# Modifying a nanobody against a pentapeptide repeat protein

The target is a pentapeptide repeat-containing protein from Flavobacteriaceae.

Target sequence: MNDSENKTISEFISAYKNGQRKFANWNFNEDNSVEGLDLQNIHFEECFLFLNLRNTNLANAKFITCNIKTADFRGANMTNAIIKNCRVEGVMFKGAITDQLVFKENYCHSTTVGQDDFETFFKETDID

Starting nanobody, numbered sequentially along the chain: EVQLVESGGGLVQAGGSLRLSCVASGIILSRSINAWYRQPPGNERDWVATILKERLTYADSVKGRFTVSRDNAKNTLYLQMNSLEPEDTATYYCWDDRNRIWGQGTLVTVSS

Predicted starting complex, target first:
């Protein structure tokens, strides 16, 4: 499925609870929240994820070719997560667990950013 | 108070130069990725330049004419604009990525 879709947050949560782990072409904005939910092993591909992921369990999650601009990962468990080929302007990670997080070939204001930049510019923010 | 304030805009003839400044308060620019954007009249904001530590990147339309820089002691981001063309007419905005904040903008008008 290559088309971007606006599906409800309720439909997303229901799909995950029913065992779905790969979510392609889903579109959420900053009014949407999955704060505190268990979303381990989830795989987002070609999604727009401008949403509240605070304190979410995202262990082993994959964000591949997504626009995650302004996504809020504060306090999330992102152990072994992968963020690759994503737009990452303004994302927040304060308090997140980022052990073994792979941050690779991402884009911030038309500048390619990688693992070394993650520690310097993304891992902690001044915004609470 | 957290804010970014741009200045240095104005009317200039084609071929001229301007230097824009963006002074930050309440945040530290050097801890972040900073960028300049511009919004031509009736259009959306377009990316102009990014500074990330010592890495500088530019939109193709401004390469060789514009230079982004930062004075960390003054907590100020600069955009030196040379060889201005009428197509450079826009409101120029600075952005701090870590704090997700825009400045208020400064208008640059380049006359023929």
């Amino acid at each position: 499925m290559n088309d971007s879709e606006n599906k409800t947050i309720s439909e997303f949560i229901s799909a995950y609870k029913n065992g779905q782990r790969k979510f392609a072409n889903w579109n959420f904005n900053e009014d949407n929240s999955v704060e505190g939910l268990d979303l381990q092993n989830i795989h987002f591909e070609e999604c727009f994820l401008f949403l509240n992921l605070r304190n979410t369990n995202l262990a082993n999650a994959k964000f591949i070719t997504c626009n995650i601009k302004t996504a809020d990962f504060r306090g999330a468990n992102m152990t072994n997560a992968i963020i690759k080929n994503c737009r990452v302007e303004g994302v927040m990670f304060k308090g997140a667990i980022t052990d073994q997080l792979v941050f690779k070939e991402n884009y911030c204001h038309s500048t390619t950013v990688g693992q070394d930049d993650f520690e310097t510019f993304f891992k902690e923010t001044d915004i609470d | 108070e957290v804010q970014l304030v741009e200045s240095g805009g104005g009317l200039v003839q084609a071929g001229g130069s301007l230097r824009l400044s963006c002074v930050a308060s309440g945040i530290i620019l050097s801890r972040s990725i900073n960028a300049w954007y511009r919004q031509p009249p009736g259009n959306e904001r377009d990316w102009v330049a990014t500074i990330l530590k010592e890495r500088l990147t530019y939109a193709d339309s401004v390469k060789g004419r514009f230079t982004v820089s930062r004075d960390n002691a003054k907590n100020t981001l600069y955009l030196q604009m040379n060889s201005l063309e009428p197509e450079d007419t826009a409101t120029y905005y600075c952005w701090d990525d870590r704090n997700r904040i825009w400045g208020q903008g400064t208008l640059v008008t380049v006359s023929s």

All structures and outcomes here are computed predictions, not measurements, and real binding may differ.

## 1. Arginine 55 to threonine

Arg55, in the nanobody's CDR2 loop, forms a salt bridge with target Asp117 and a hydrogen bond to the backbone of target Thr112. Its replacement by threonine is disfavored by the calculation. Thr55 keeps no steady contact, probably because a short, neutral side chain offers neither the reach nor the charge. The starting design is kept.

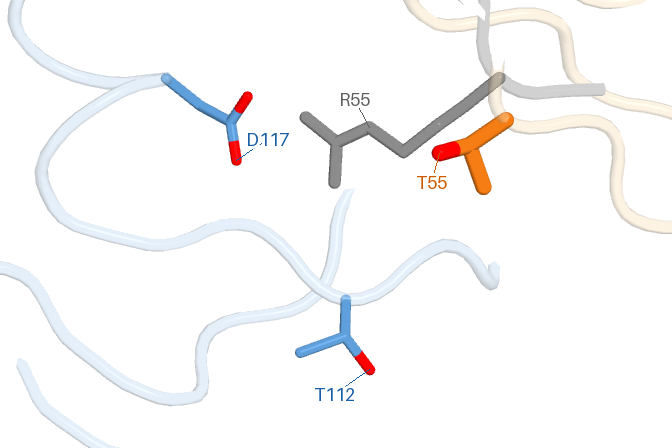
Arginine 55 to threonine beside target Thr112 and Asp117, with the old side chain gray, the new one orange and target residues blue. Here and below, any dashes link polar atoms that lie close in one sampled model; a bond that most other predictions lack is treated as absent in the text.

## 2. Threonine 50 to leucine

Thr50 in CDR2 hydrogen-bonds to the backbone of target His109. The leucine variant comes out behind the starting design in the prediction. The model cannot place it reliably, but leucine is larger and has no hydroxyl, so crowding or loss of the bond may be responsible.

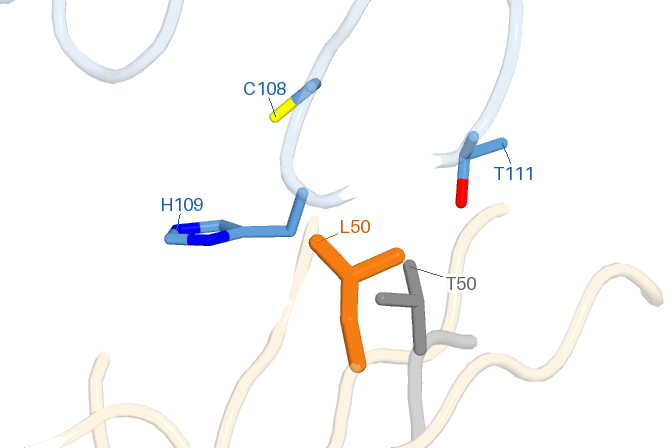
Threonine 50 to leucine, with target Cys108, His109 and Thr111.

## 3. Leucine 52 to phenylalanine

Leu52 in CDR2 rests against target Phe121. Phenylalanine here is expected to reduce affinity. The new ring touches target Thr111, Val113 and Asp117 as well as Phe121, and binder Lys53 gains a salt bridge to Asp117. These added contacts do not explain the loss, though the ring may be too bulky to fit comfortably.

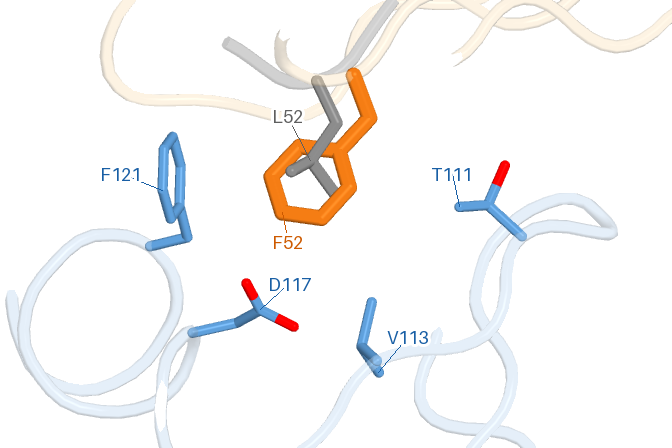
Leucine 52 to phenylalanine, with target Thr111, Val113, Asp117 and Phe121.

## 4. Arginine 98 to tyrosine

Arg98 in CDR3 lies against target Thr125, hydrogen-bonds to the Glu124 backbone and forms a salt bridge with Asp126. Tyrosine is predicted to be harmful. No dependable binding geometry emerges, and a stiff, neutral ring plausibly suits this acidic stretch less well than a flexible cation.

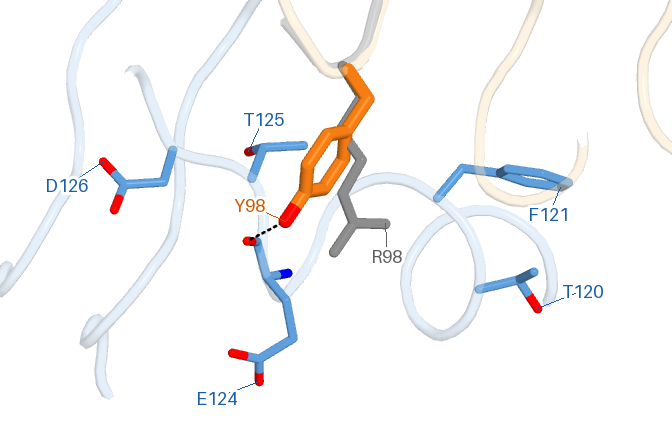
Arginine 98 to tyrosine, with target Phe121, Glu124, Thr125 and Asp126.

## 5. Threonine 50 to asparagine

This replacement puts a polar amide where Thr50 bonds to the backbone of target His109. By the model, the variant is far less likely to bind than the starting design. Its contacts are uncertain, but polarity alone seems insufficient; threonine's size and the position of its hydroxyl may both matter.

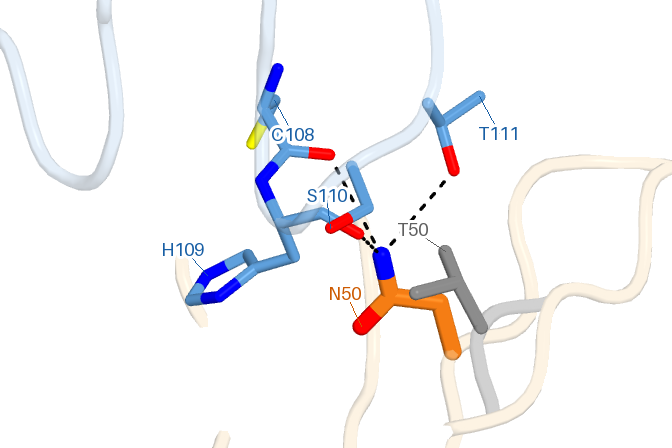
Threonine 50 to asparagine, with target Cys108, His109, Ser110 and Thr111.

## 6. Isoleucine 33 to methionine

Ile33 in CDR1 sits on a hydrophobic patch formed by target Cys108, Phe121 and Phe122. Methionine is strongly disfavored by the calculation, which yields no trustworthy complex. Both residues are nonpolar, so the patch may prefer a compact, branched shape to a long, flexible one.

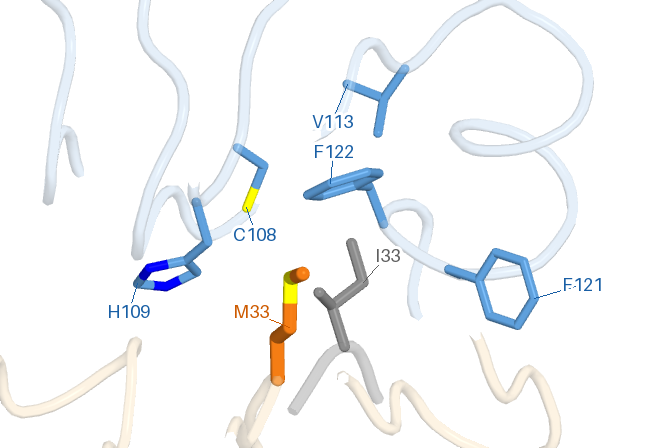
Isoleucine 33 to methionine, with target Cys108, His109, Val113, Phe121 and Phe122.

## 7. Threonine 50 to isoleucine

Isoleucine shares the branching of Thr50, the hydrogen-bond partner of the target His109 backbone. The variant comes out far behind in the prediction, and the starting design remains the best so far. Although its placement is unresolved, the result suggests that branching cannot substitute for a small side chain with a hydroxyl.

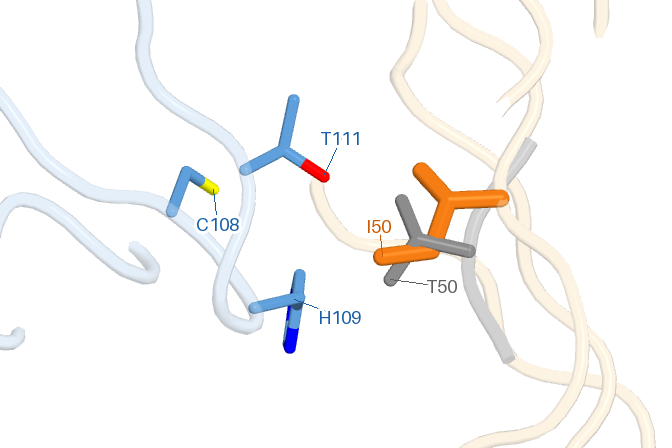
Threonine 50 to isoleucine, with target Cys108, His109 and Thr111.

## 8. Leucine 52 to valine

Valine shortens the side chain with which Leu52 meets target Phe121. This replacement is favored by the calculation and is carried forward. Val52 retains Phe121 and adds target Thr111, while binder Thr50 now leans on target His109. Phenylalanine also made these contacts yet fared worse, so the advantage probably lies in making them with less bulk.

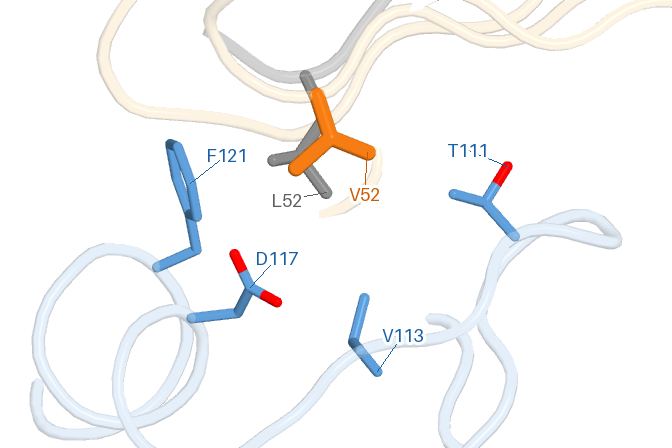
Leucine 52 to valine, with target Thr111, Val113, Asp117 and Phe121.

## 9. Arginine 31 to lysine

Arg31 in CDR1 only grazes target Phe121. Lysine is predicted to be harmless, leaving the variant about level with the Val52 design. It grazes the same residue, and exchanging positive side chains at the rim presumably matters little. Arg31 is retained.

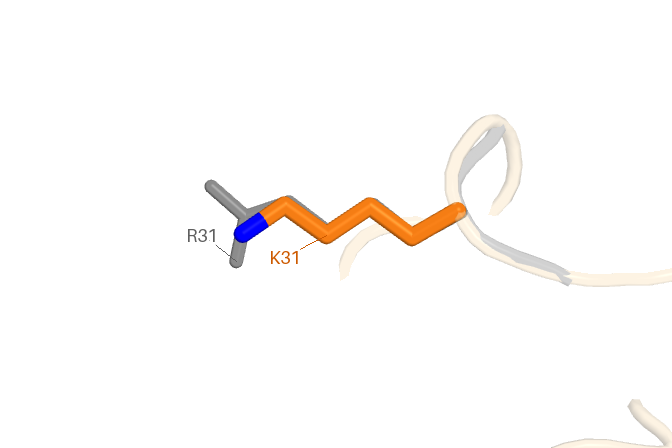
Arginine 31 to lysine, with no target residue near enough to be drawn.

## 10. Asparagine 99 to lysine

Asn99 in CDR3 makes marginal contact with target Ile127. Lysine is expected to enhance affinity, and it joins Val52 in the best design so far.

Lys99 only brushes target Asp126 and Ile127. However, binder Arg98 gains contacts with target Phe121 and Phe122 and a hydrogen bond to the Val91 backbone, while binder Arg100 loses target Met92. The benefit may come from this resettling of the loop, perhaps aided by added positive charge near acidic target residues.

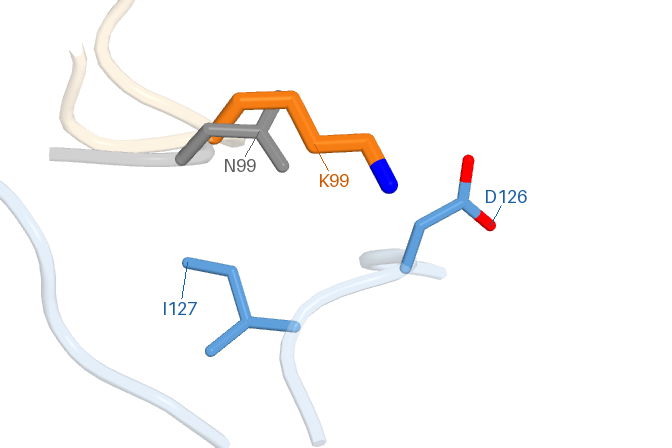
Asparagine 99 to lysine, with target Asp126 and Ile127.

## 11. Lysine 53 to arginine

Lys53 in CDR2 lightly touches target Phe121. Arginine comes out behind the best design so far in the prediction. Arg53 forms a salt bridge with target Asp117, hydrogen-bonds to Thr120 and lies against Thr120 and Phe121. Meanwhile, binder Asp97 loses target Cys108, and binder Arg98 loses target Val91 and Phe121. The local gain appears to be outweighed by the cost to CDR3.

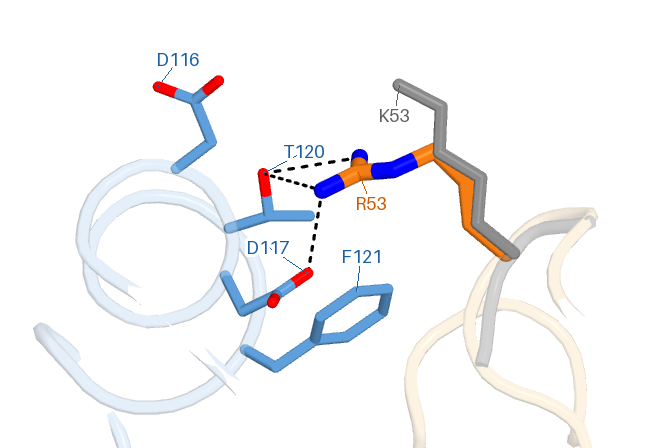
Lysine 53 to arginine, with target Asp116, Asp117, Thr120 and Phe121.

## 12. Aspartate 97 to tyrosine

Asp97 in CDR3 fits against target Glu89, Cys108 and His109, hydrogen-bonding to His109 and the Gly90 backbone. Tyrosine is predicted to be very harmful. The model finds no convincing arrangement, probably because a large ring cannot reproduce these close polar interactions.

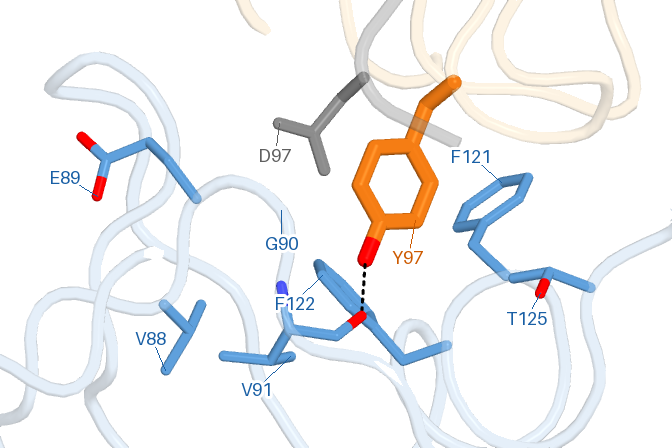
Aspartate 97 to tyrosine, with target Val88 to Val91, Phe121, Phe122 and Thr125.

## 13. Threonine 50 to tyrosine

In the best design so far, Thr50 touches target His109 and Thr111 and keeps its bond to the His109 backbone. Tyrosine is expected to reduce affinity sharply. Its contacts cannot be assigned, but a hydroxyl at the far end of a ring is unlikely to sit where threonine's does.

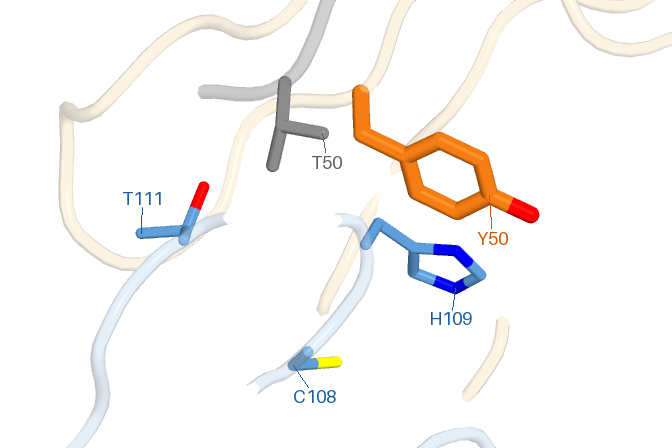
Threonine 50 to tyrosine, with target Cys108, His109 and Thr111.

## 14. Tryptophan 95 to histidine

Trp95 in CDR3 lies against target His109 and hydrogen-bonds to it. Histidine comes out ahead in the prediction and is kept alongside Val52 and Lys99. His95 still touches His109 but loses the hydrogen bond, so the contacts do not account for the gain. A smaller ring may simply fit more easily.

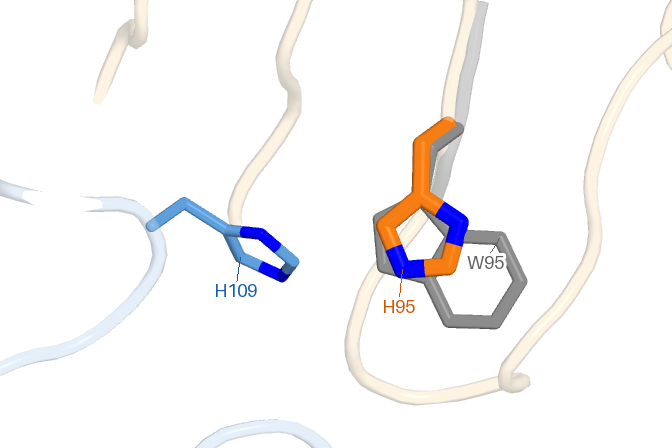
Tryptophan 95 to histidine, with target His109.

## 15. Arginine 98 to alanine

Arg98 now lies along target Phe121, Phe122 and Thr125, with hydrogen bonds to Thr125 and the Val91 backbone. With alanine, the nanobody is far less likely to bind than the His95 design, by the model. The complex is poorly defined, and a methyl group presumably cannot span these partners.

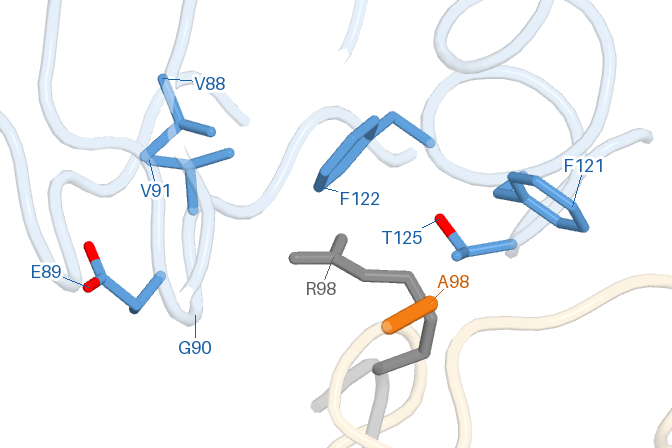
Arginine 98 to alanine, with target Val88 to Val91, Phe121, Phe122 and Thr125.

## 16. Arginine 98 to glutamine

Glutamine places a fairly long, polar side chain where Arg98 meets target Val91, Phe121, Phe122 and Thr125. The calculation strongly disfavors it and gives no reliable structure. Together with tyrosine and alanine, this suggests that the site needs arginine's reach, its charged guanidinium group, or both.

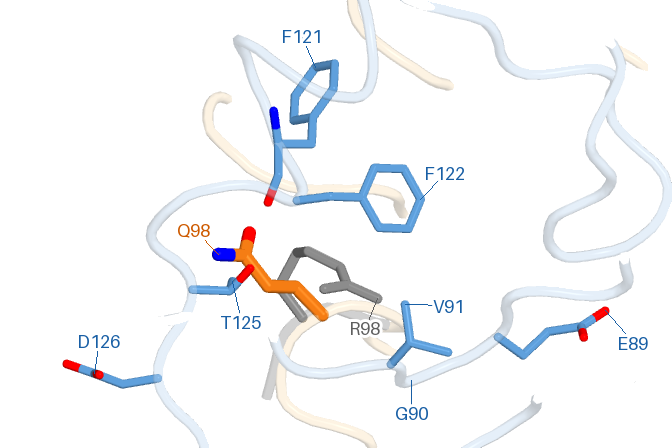
Arginine 98 to glutamine, laid onto the earlier design's pose, with target Val91, Phe121, Phe122, Thr125 and Asp126.

## 17. Aspartate 97 to glutamate

Glutamate keeps the charge of Asp97, which bonds to target His109 and the Gly90 backbone, and adds one methylene group. The replacement is expected to reduce affinity greatly and is not kept. The new contacts are uncertain, but as with tyrosine, the side chain may be too large for the site.

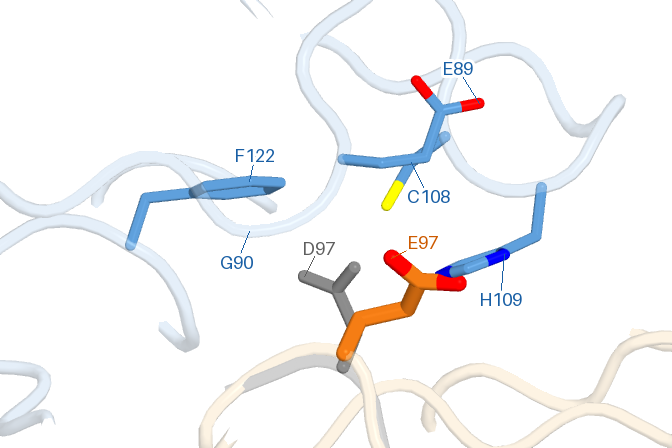
Aspartate 97 to glutamate, laid onto the earlier design's pose, with target Glu89, Gly90, Cys108, His109 and Phe122.

## The final design and what the target prefers

The best design overall combines leucine 52 to valine, tryptophan 95 to histidine and asparagine 99 to lysine. It comes out far ahead of the start in the prediction, with a confidently modelled interface.

Final sequence: EVQLVESGGGLVQAGGSLRLSCVASGIILSRSINAWYRQPPGNERDWVATIVKERLTYADSVKGRFTVSRDNAKNTLYLQMNSLEPEDTATYYCHDDRKRIWGQGTLVTVSS

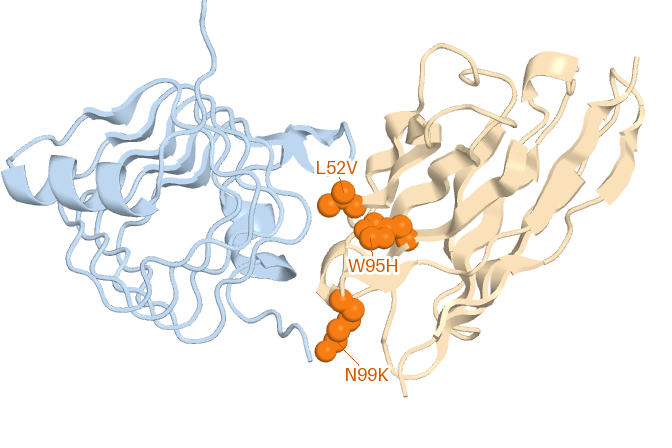
The final complex, with the target pale blue, the nanobody pale orange and the side chains that differ from the start as orange spheres.

The predictions favor a binder that surrounds target His109 and covers the hydrophobic pair Phe121 and Phe122. Around His109, they prefer short polar side chains at binder Thr50 and Asp97, and histidine over tryptophan at 95. Binder Ala35, Tyr37 and Trp47 also meet His109, and Thr57 and Arg100 extend the interface, but these positions are untested.

Against the phenylalanines, the model favors compact, branched Ile33 and Val52, together with the long Arg98. It also prefers positive side chains near the target's acids, with Arg55 paired to Asp117 and Lys99 close to Asp126.

The changes to avoid, by these predictions, are larger residues at 50 and 97, phenylalanine at 52, methionine at 33, and loss of arginine at 55 or 98. Arginine at 53 is also disfavored, illustrating that new contacts in one loop can come with losses in another.